The target is the copper chaperone PCu(A)C from Tranquillimonas rosea, and the binder is a 75-residue minibinder.

Target sequence: MKRIIALAAALLLPMAATAQDGDHVSESNGVRVMHAWTHATDTDSARVYFEIENGSDQIVSLQALDASVGIDVALKAAPLDANSSEPVGLPELPIAPNNTATLEPEGMFMQITGLDEPLSAGDRFEMQVEILPFEPLTLEVAIEEKDAAGHSHADHTQ

Starting binder sequence: SKFKSFKSKNILALVLDNGYFIIVTKDDNGKLVIIHKKVGEDESKEYDSLDDVEKNDPEAYAVLKDHIKELEELR

Folding the sequences together gives this model.
């Protein structure tokens, strides 16, 4: 006769200890965006990189969302054929439940155009992305040095 | 022309000349999640293996068969 009483207080530590607004994690409806960053630039365009984890039970569609009049955002992907060149517009990125996508310099990224001020290393800004069918998610984007390989928290470890 | 994006973990994206794209990821069990969809449309075709694509979506299969090494490298 076996009666197993699992008494474990399932200690799902609420992510409250790690749920920090604005630095490197944004979360809504089980969808998490982490490590959003871009290079400093004096030009009118920038490429934003981040990780996005779909912890929901639905397919989520990541899409670009324009920032304001005159500042456009597009989801882009680098071409497989390096000799051609221009990134290709991707209208959406479907992400299955419990999957993670990484936007990174040699892969996919959000392309901002029409910036009206330089992006200075050490500063931050907010942007939004669509994560359909949920409401848009606001990201805090860290601005790294022009030659950075990743987010500033990684800079000290190289 | 086709393109792909790898990250160190889990996605292959191919954008096709005909207005379609194919996204391949893996679920928690390591099973493929293959999505074939036209730009601007809500409906997508979803498959869980290359065999399923071969049977039910010859157009997507014709593209994916040229990328089997990349599919095998997905995490």
């Amino acid at each position: 006769m076996k009666r197993i009483i699992a008494l474990a207080a399932a200690l799902l530590l609420p992510m409250a200890a790690t749920a920090q607004d604005g630095d490197h994690v944004s979360e809504s409806n089980g969808v998490r965006v982490m490590h959003a960053w871009t290079h400093a630039t004096d030009t009118d365009s920038a490429r934003v990189y981040f990780e996005i984890e779909n912890g929901s039970d639905q397919i989520v569609s990541l899409q670009a969302l324009d920032a304001s009049v005159g500042i456009d955002v597009a989801l882009k992907a680098a071409p497989l054929d390096a000799n051609s060149s221009e990134p290709v517009g991707l209208p959406e990125l479907p992400i299955a439940p419990n999957n993670t996508a990484t936007l990174e310099p040699e892969g996919m990224f959000m392309q901002i155009t029409g910036l009206d001020e330089p992006l200075s290393a050490g500063d931050r800004f907010e942007m939004q992305v669509e994560i359909l069918p949920f409401e848009p998610l606001t990201l805090e984007v860290a601005i790294e040095e022009k030659d950075a390989a990743g987010h500033s928290h990684a800079d000290h470890t190289q | 022309s086709k393109f792909k994006s790898f990250k160190s973990k889990n996605i292959l994206a191919l954008v096709l000349d005909n207005g379609y794209f194919i996204i391949v990821t893996k679920d928690d069990n390591g099973k493929l999640v293959i999505i074939h969809k036209k730009v601007g449309e809500d409906e997508s075709k979803e498959y869980d293996s290359l065999d399923d694509v071969e049977k039910n979506d010859p157009e997507a299969y014709a593209v994916l068969k040229d990328h089997i090494k990349e599919l095998e490298e997905l995490r």

The site spans strands and loops of the target, mainly between A77 and M108, with I59 at one edge. It mixes nonpolar residues such as L80, V88, L90, L93 and P94 with polar ones such as E92, N99 and E104. At the start, binder F21, I23 and I35 gather around target P94, while binder K37 forms a salt bridge with target E92.

Every structure and binding effect described here is predicted by computation, not measured. Each trial alters the working design, meaning the best design so far, and all substitutions are in the binder.

## Trial 1: Proline in strand 5

Q: What does E46P do to the starting design?

A: Predicted binding is about the same, so E46 stays. The glutamate only grazes target I59, whereas the nonpolar proline ring rests against it. The binder also shifts, bringing its F6 against target G107 and M108 while its K37 stops packing against target E92.

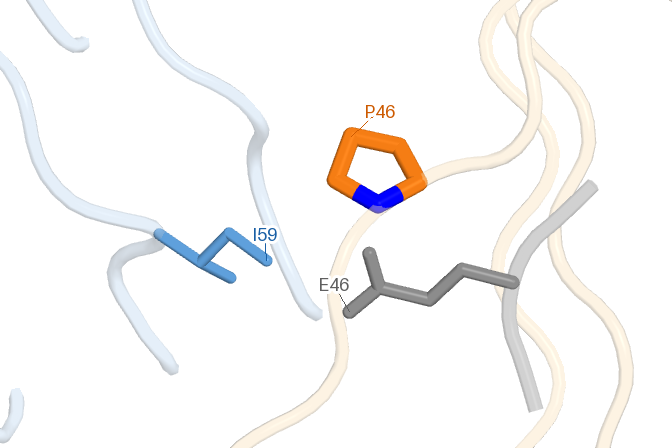
E46P beside target I59, with the old side chain in gray, the new one in orange and the target in blue. The close-ups each come from a single predicted structure, whose polar contacts are dashed; some don't hold up in repeat predictions, and the text doesn't count them.

## Trial 2: Alanine in strand 1

Q: How does S5A fare?

A: The modelled interaction gets stronger, and S5A is kept. Serine has no lasting target contact, but in a shifted pose alanine lies against target L80, and their backbones share a hydrogen bond. Binder I11 also reaches target A101, and binder T25 and G40 gain hydrogen bonds to target N99 and E92, respectively. A methyl group suits a leucine neighbor, though the benefit may come from the whole repositioning.

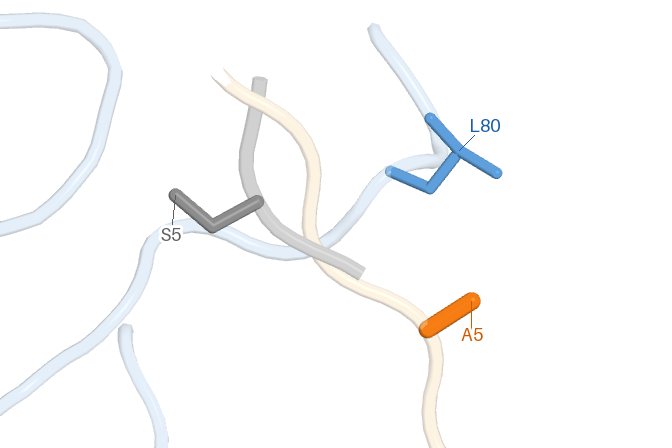
S5A beside target L80, with the old binder laid onto the new pose.

## Trial 3: Lysine to arginine

Q: Does K7R, in strand 1, make a difference?

A: It scores level with the working design in silico and is not adopted. Both long, positive side chains lean on target L80, probably through their nonpolar stems. Binder E70 loses its own contact with that leucine.

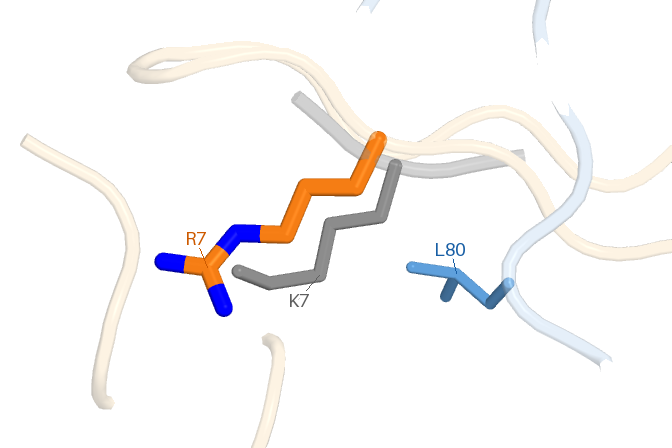
K7R next to target L80.

## Trial 4: Methionine in strand 1

Q: What happens with F6M?

A: Predicted binding is essentially unchanged, and F6 remains. The ring covers target A77, A78, P79 and V88, while methionine keeps A77 and V88 and reaches L90. The binder's N10 and T25 lose their hydrogen bonds to target T100 and N99. A flexible hydrophobic chain seems able to stand in for the ring.

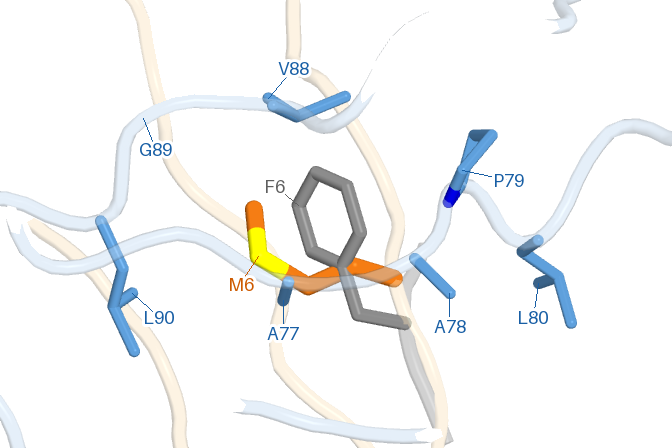
F6M among target A77 to L80 and V88 to L90.

## Trial 5: Threonine to serine

Q: What follows from T25S in strand 3?

A: The variant is a better predicted binder and becomes the working design. Threonine hydrogen-bonds to target N99, which serine only brushes in this model, so the local contact does not explain the gain. It may arise elsewhere: binder S8 gains a hydrogen bond to target E104 and binder V33 meets target A96, although binder E70 leaves target L80.

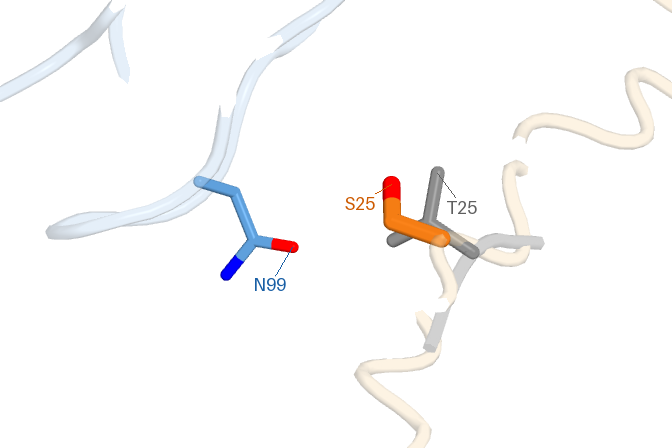
T25S near target N99.

## Trial 6: Charges in strands 2 and 3

Q: How do A13R and F21E perform together?

A: Predicted binding is far weaker, and neither is kept. Beforehand, binder A13 just reaches target M108, and binder F21 sits against target E92 and P94. The variant cannot be placed reliably, so its contacts are unknown. Glutamate may be repelled by target E92, or arginine may crowd a nonpolar spot, but the effects cannot be separated.

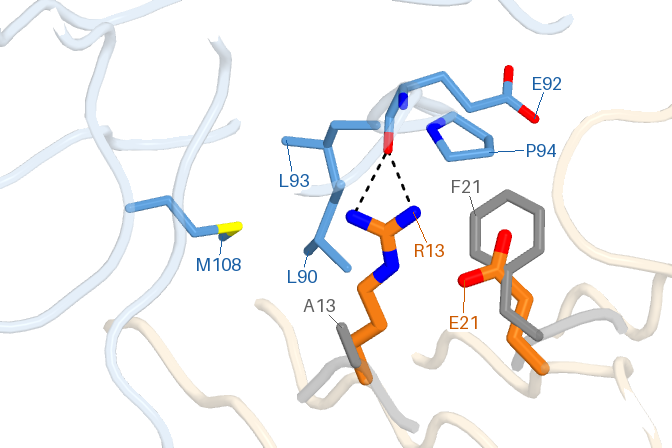
A13R and F21E with target L90, E92, L93, P94 and M108.

## Trial 7: Strand 1 and its loop

Q: What is the effect of A5T with K9F?

A: The pair underperforms badly in silico and is dropped. Threonine preserves alanine's packing and backbone bond with target L80. Phenylanine's replacement of K9, however, leaves only a glancing contact with target E104 where there was a backbone hydrogen bond. Binder S8 loses its bonds to target T102 and E104, and binder F6 leaves target A78, though binder K37 gains packing against target E92. A disturbed loop is a plausible cause, but neither substitution is tested alone.

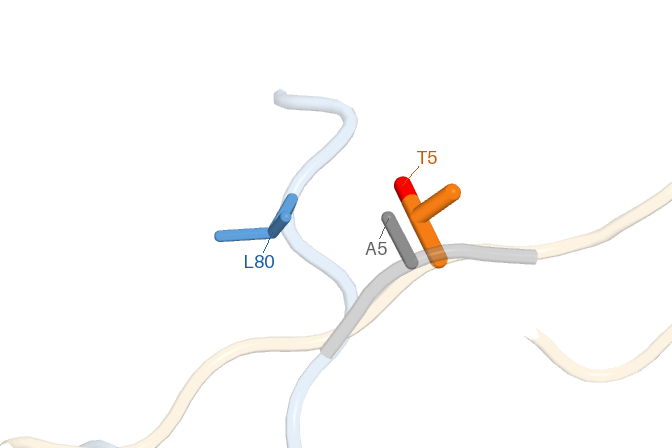
A5T beside target L80.

## Trial 8: Positions 7 and 15

Q: What happens when K7R is combined with V15L?

A: Predicted binding is stronger, and both are carried forward. Arginine retains lysine's contact with target L80. In strand 2, valine skims target L90, and the longer leucine skims G89 as well. Since K7R alone makes no difference in an earlier design, leucine may be the contributor, though such faint contacts explain little.

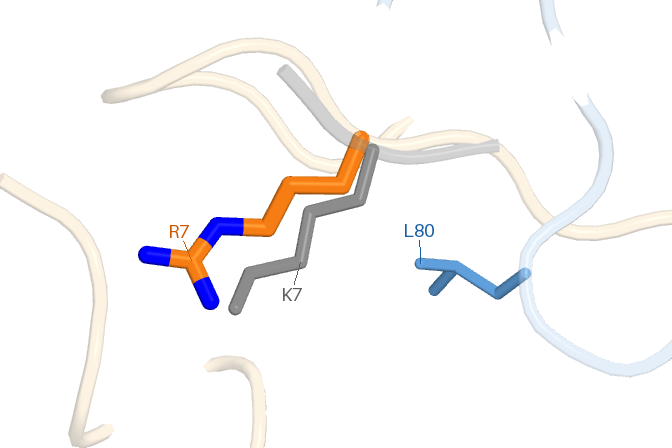
K7R alongside target L80.

## Trial 9: Positions 8 and 33

Q: How does the design respond to S8G and V33K?

A: The modelled interaction gets much weaker, so both are discarded. Binder S8 hydrogen-bonds to the backbone of target T102 and nestles against G107 and M108, while glycine hardly reaches T102 and M108. Lysine keeps valine's contact with target A96. Losing the hydroxyl and loosening strand 1 could explain the drop, though the new charge may also matter.

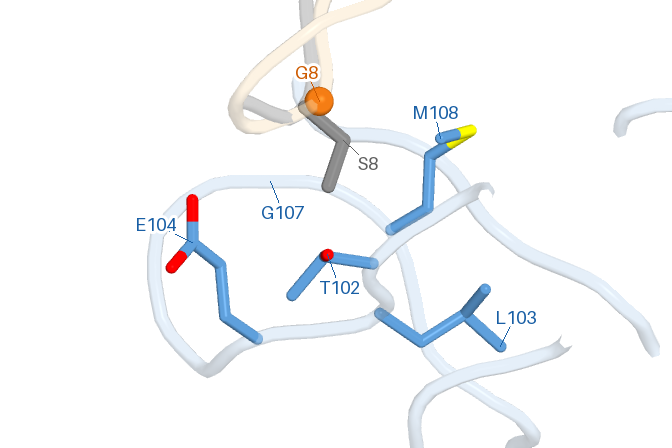
S8G with target T102, L103, E104, G107 and M108.

## Trial 10: Two phenylalanines

Q: What do L16F in strand 2 and H67F in helix 2 do?

A: Together they outperform the working design in silico, and both join it. Neither position holds a consistent target contact before or after. Binder K9 gains packing against target E104, but the contacts otherwise leave the result unexplained. The rings might improve packing within the binder.

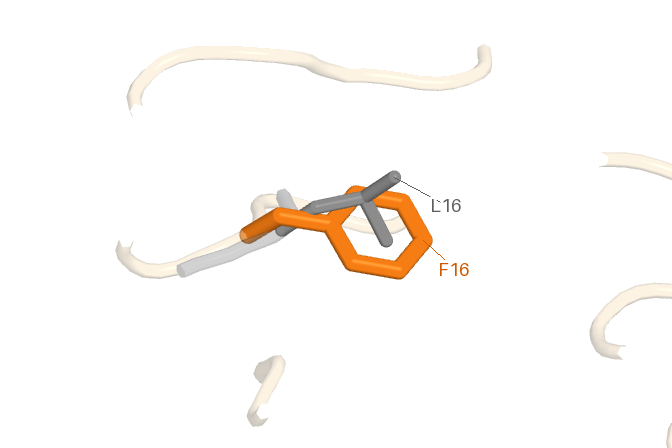
L16F, with no target residue close enough to be drawn.

## Trial 11: Isoleucine to valine

Q: Does I35V, in strand 4, matter?

A: It gives a poorer predicted binder, so I35 stays. Isoleucine spans target I59 and P94, whereas valine, a carbon shorter, reaches only I59. Binder K9 also stops packing against target E104. This lone substitution suggests that position 35 needs enough length to bridge both nonpolar partners.

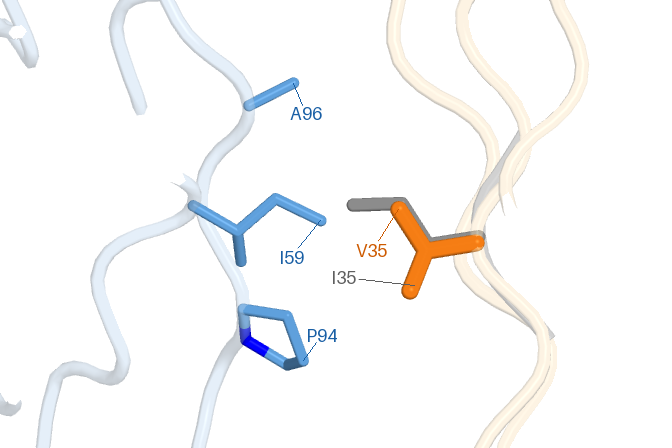
I35V among target I59, P94 and A96.

## Trial 12: The rings at 6 and 21

Q: What comes of pairing F6L with F21W?

A: The variant scores far below the working design in silico and is set aside. Leucine holds target A77 and V88 but gives up A78, P79 and L90. Tryptophan adds target L90 and L93 to the existing E92 and P94 contacts, while binder I23 loses target L93. Thinner coverage at position 6, crowding at position 21, or both may be responsible.

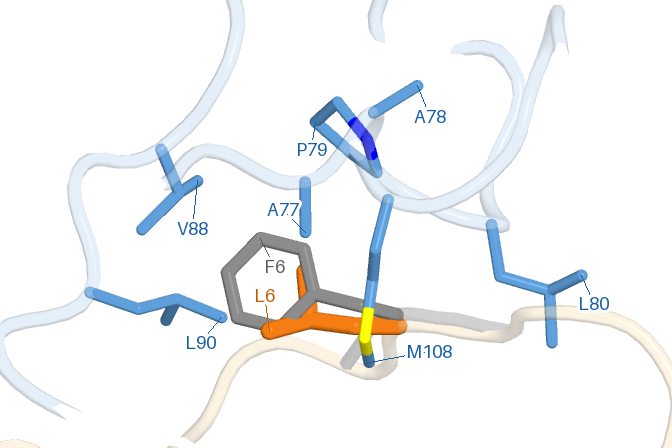
F6L with target A77 to L80, V88, L90 and M108.

## Trial 13: Positions 9 and 35

Q: How do K9V and I35K fare?

A: Predicted binding is much weaker, and the working design stands. Binder K9 normally lies against target T102 and E104, with a backbone hydrogen bond to the latter, and binder I35 bridges target I59 and P94. No dependable arrangement emerges for the variant. Burying a charge at position 35 is probably costly, and branched valine may strain the loop.

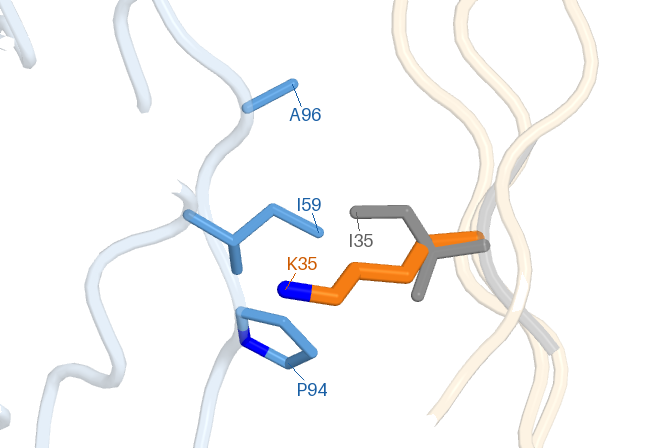
I35K near target I59, P94 and A96, with the variant laid onto the earlier design's pose.

## Trial 14: Strands 4 and 5

Q: What results from K37L with E46H?

A: This is a far poorer predicted binder, and neither substitution is retained. Leucine keeps lysine's contact with target P94 but cannot form its salt bridge to E92. Histidine loses glutamate's contact with target I59. Farther away, binder S8 loses its packing and hydrogen bond with target M108. Any of these losses could contribute.

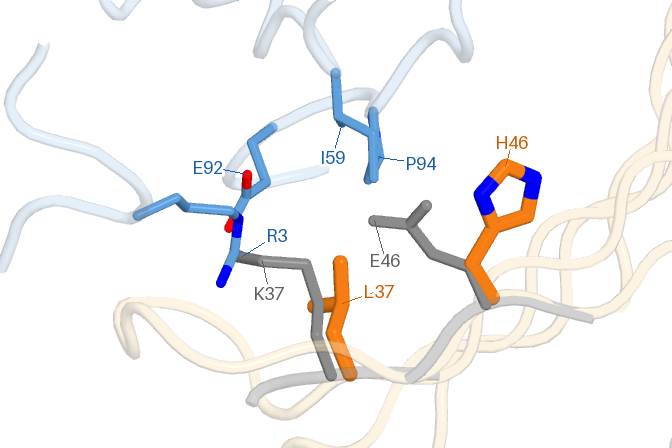
K37L and E46H with target R3, I59, E92 and P94.

## Trial 15: Glutamine in strand 2

Q: What does L15Q change?

A: The modelled interaction gets far weaker, so L15 remains. Leucine lightly touches target G89, L90 and P91, and glutamine does likewise while also grazing V88. Its polar amide may suit this nonpolar loop poorly. The effect may also be indirect, since binder S8 loses contact with target G107 and its bonds to the T102 and M108 backbones.

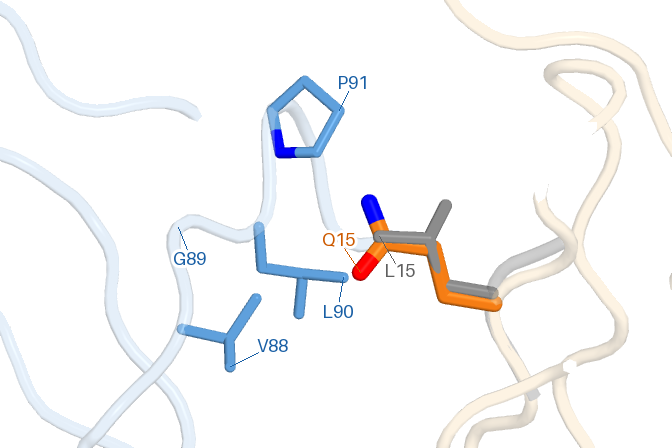
L15Q beside target V88, G89, L90 and P91.

## Trial 16: Charges in strand 1

Q: How do K4E and R7N affect the design?

A: They underperform by a wide margin in silico and are not kept. Binder K4 rests on target V88, whereas glutamate merely brushes P79. Asparagine still meets target L80, now joined by binder F67, but binder S8 loses its hold on target G107 and M108. Removing long, positive side chains may unsettle strand 1, though neither substitution can be singled out.

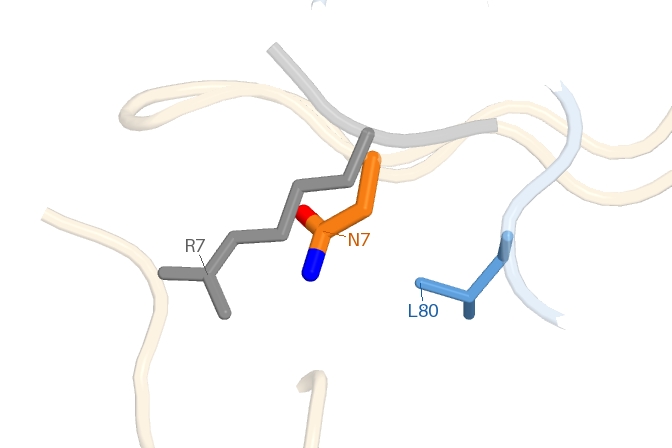
R7N next to target L80.

## Trial 17: Leucine in strand 3

Q: What is the result of F21L?

A: It scores above the working design in silico and is adopted. Leucine stays on target P94 but drops the ring's contact with E92, and binder F6 loses target L90. Lost contacts alone do not explain a gain. Perhaps a compact nonpolar side chain fits the proline without crowding the charged glutamate, which is consistent with the poor results of the pairs containing F21E and F21W.

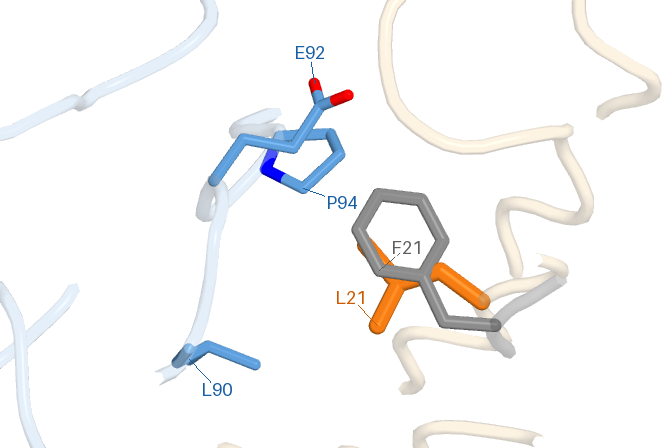
F21L with target L90, E92 and P94.

## Trial 18: Positions 25 and 37

Q: What do S25L and K37M do together?

A: Predicted binding holds about steady, and the working design is unchanged. Binder S25, which by now hydrogen-bonds to target N99, gives way to a leucine lying against I95 and N99. Methionine replaces the salt bridge to target E92 with packing and keeps P94. Added nonpolar contact may offset the lost polar bonds.

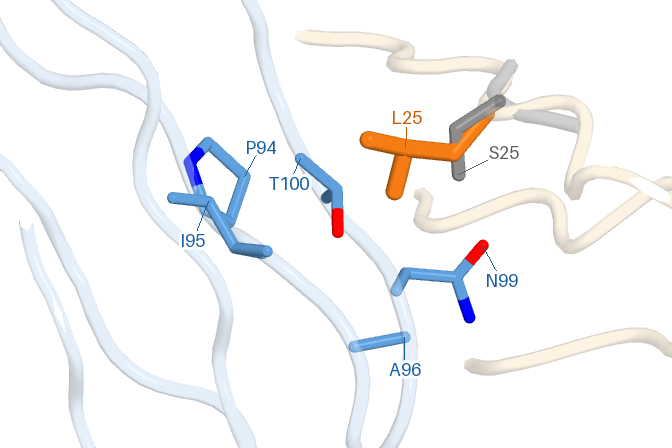
S25L among target P94, I95, A96, N99 and T100.

## Trial 19: Positions 8 and 23

Q: How does S8R perform with I23Y?

A: Predicted binding is far weaker, and both are dropped. Arginine touches target G107 but loses serine's packing with M108 and its bonds to the T102 and M108 backbones. Tyrosine keeps isoleucine's contacts with target L93 and P94. Binder K9 leaves target T102 and trades its backbone bond to E104 for a salt bridge, binder I11 leaves target L93, and binder F6 regains target L90. Arginine may be too bulky here, although tyrosine could share the blame.

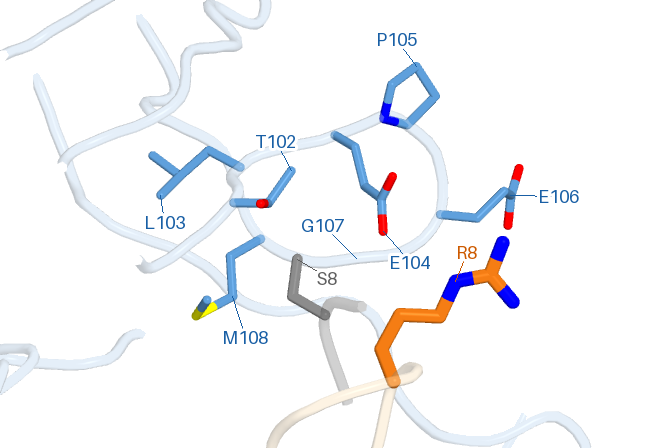
S8R beside the target stretch from T102 to M108.

## What this target wants

The best design overall comes from trial 17 and is a far better predicted binder than the start, with a confidently modelled interface. It carries S5A, K7R, V15L, L16F, F21L, T25S and H67F.

Final binder sequence: SKFKAFRSKNILALLFDNGYLIIVSKDDNGKLVIIHKKVGEDESKEYDSLDDVEKNDPEAYAVLKDFIKELEELR

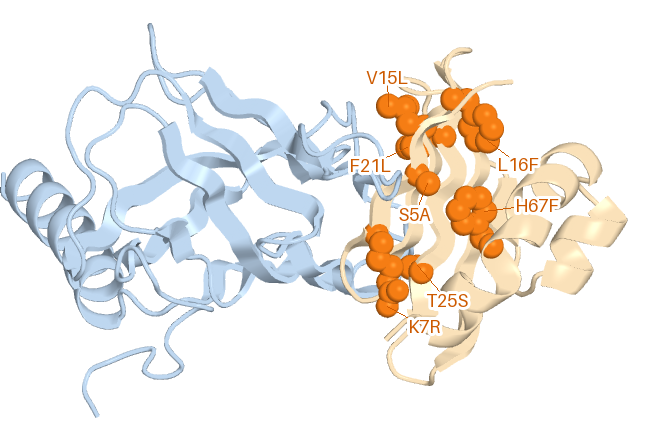
The whole final complex, with the target in pale blue, the binder in pale orange and the side chains that differ from the start as orange spheres.

The predictions favor a binder whose first strand lies close along the target. That means alanine at position 5, backbone-bonded to target L80, phenylalanine or methionine at 6 over target A77 and V88, and long, positive side chains at 4 and 7. Binder S8, K9 and N10 then supply hydrogen bonds along target T100 to M108. A small hydroxyl side chain at 8 looks especially useful, since many of the large predicted losses coincide with disruption of its contacts.

Around target L90 to P94, the predictions favor aliphatic side chains: leucine at binder positions 15 and 21, and isoleucine at 11, 23 and 35. Nearby, binder S25 bonds to target N99 and binder K37 pairs with target E92, although leucine and methionine together do about as well. Binder F16 and F67 are favored as a pair without steady target contact.

The clearest things to avoid, according to the predictions, are a polar side chain at binder position 15 and a shorter one at 35. Paired substitutions also argue, less directly, against charges at 13, 21 or 35, glycine or arginine at 8, and hydrophobic replacements for K9.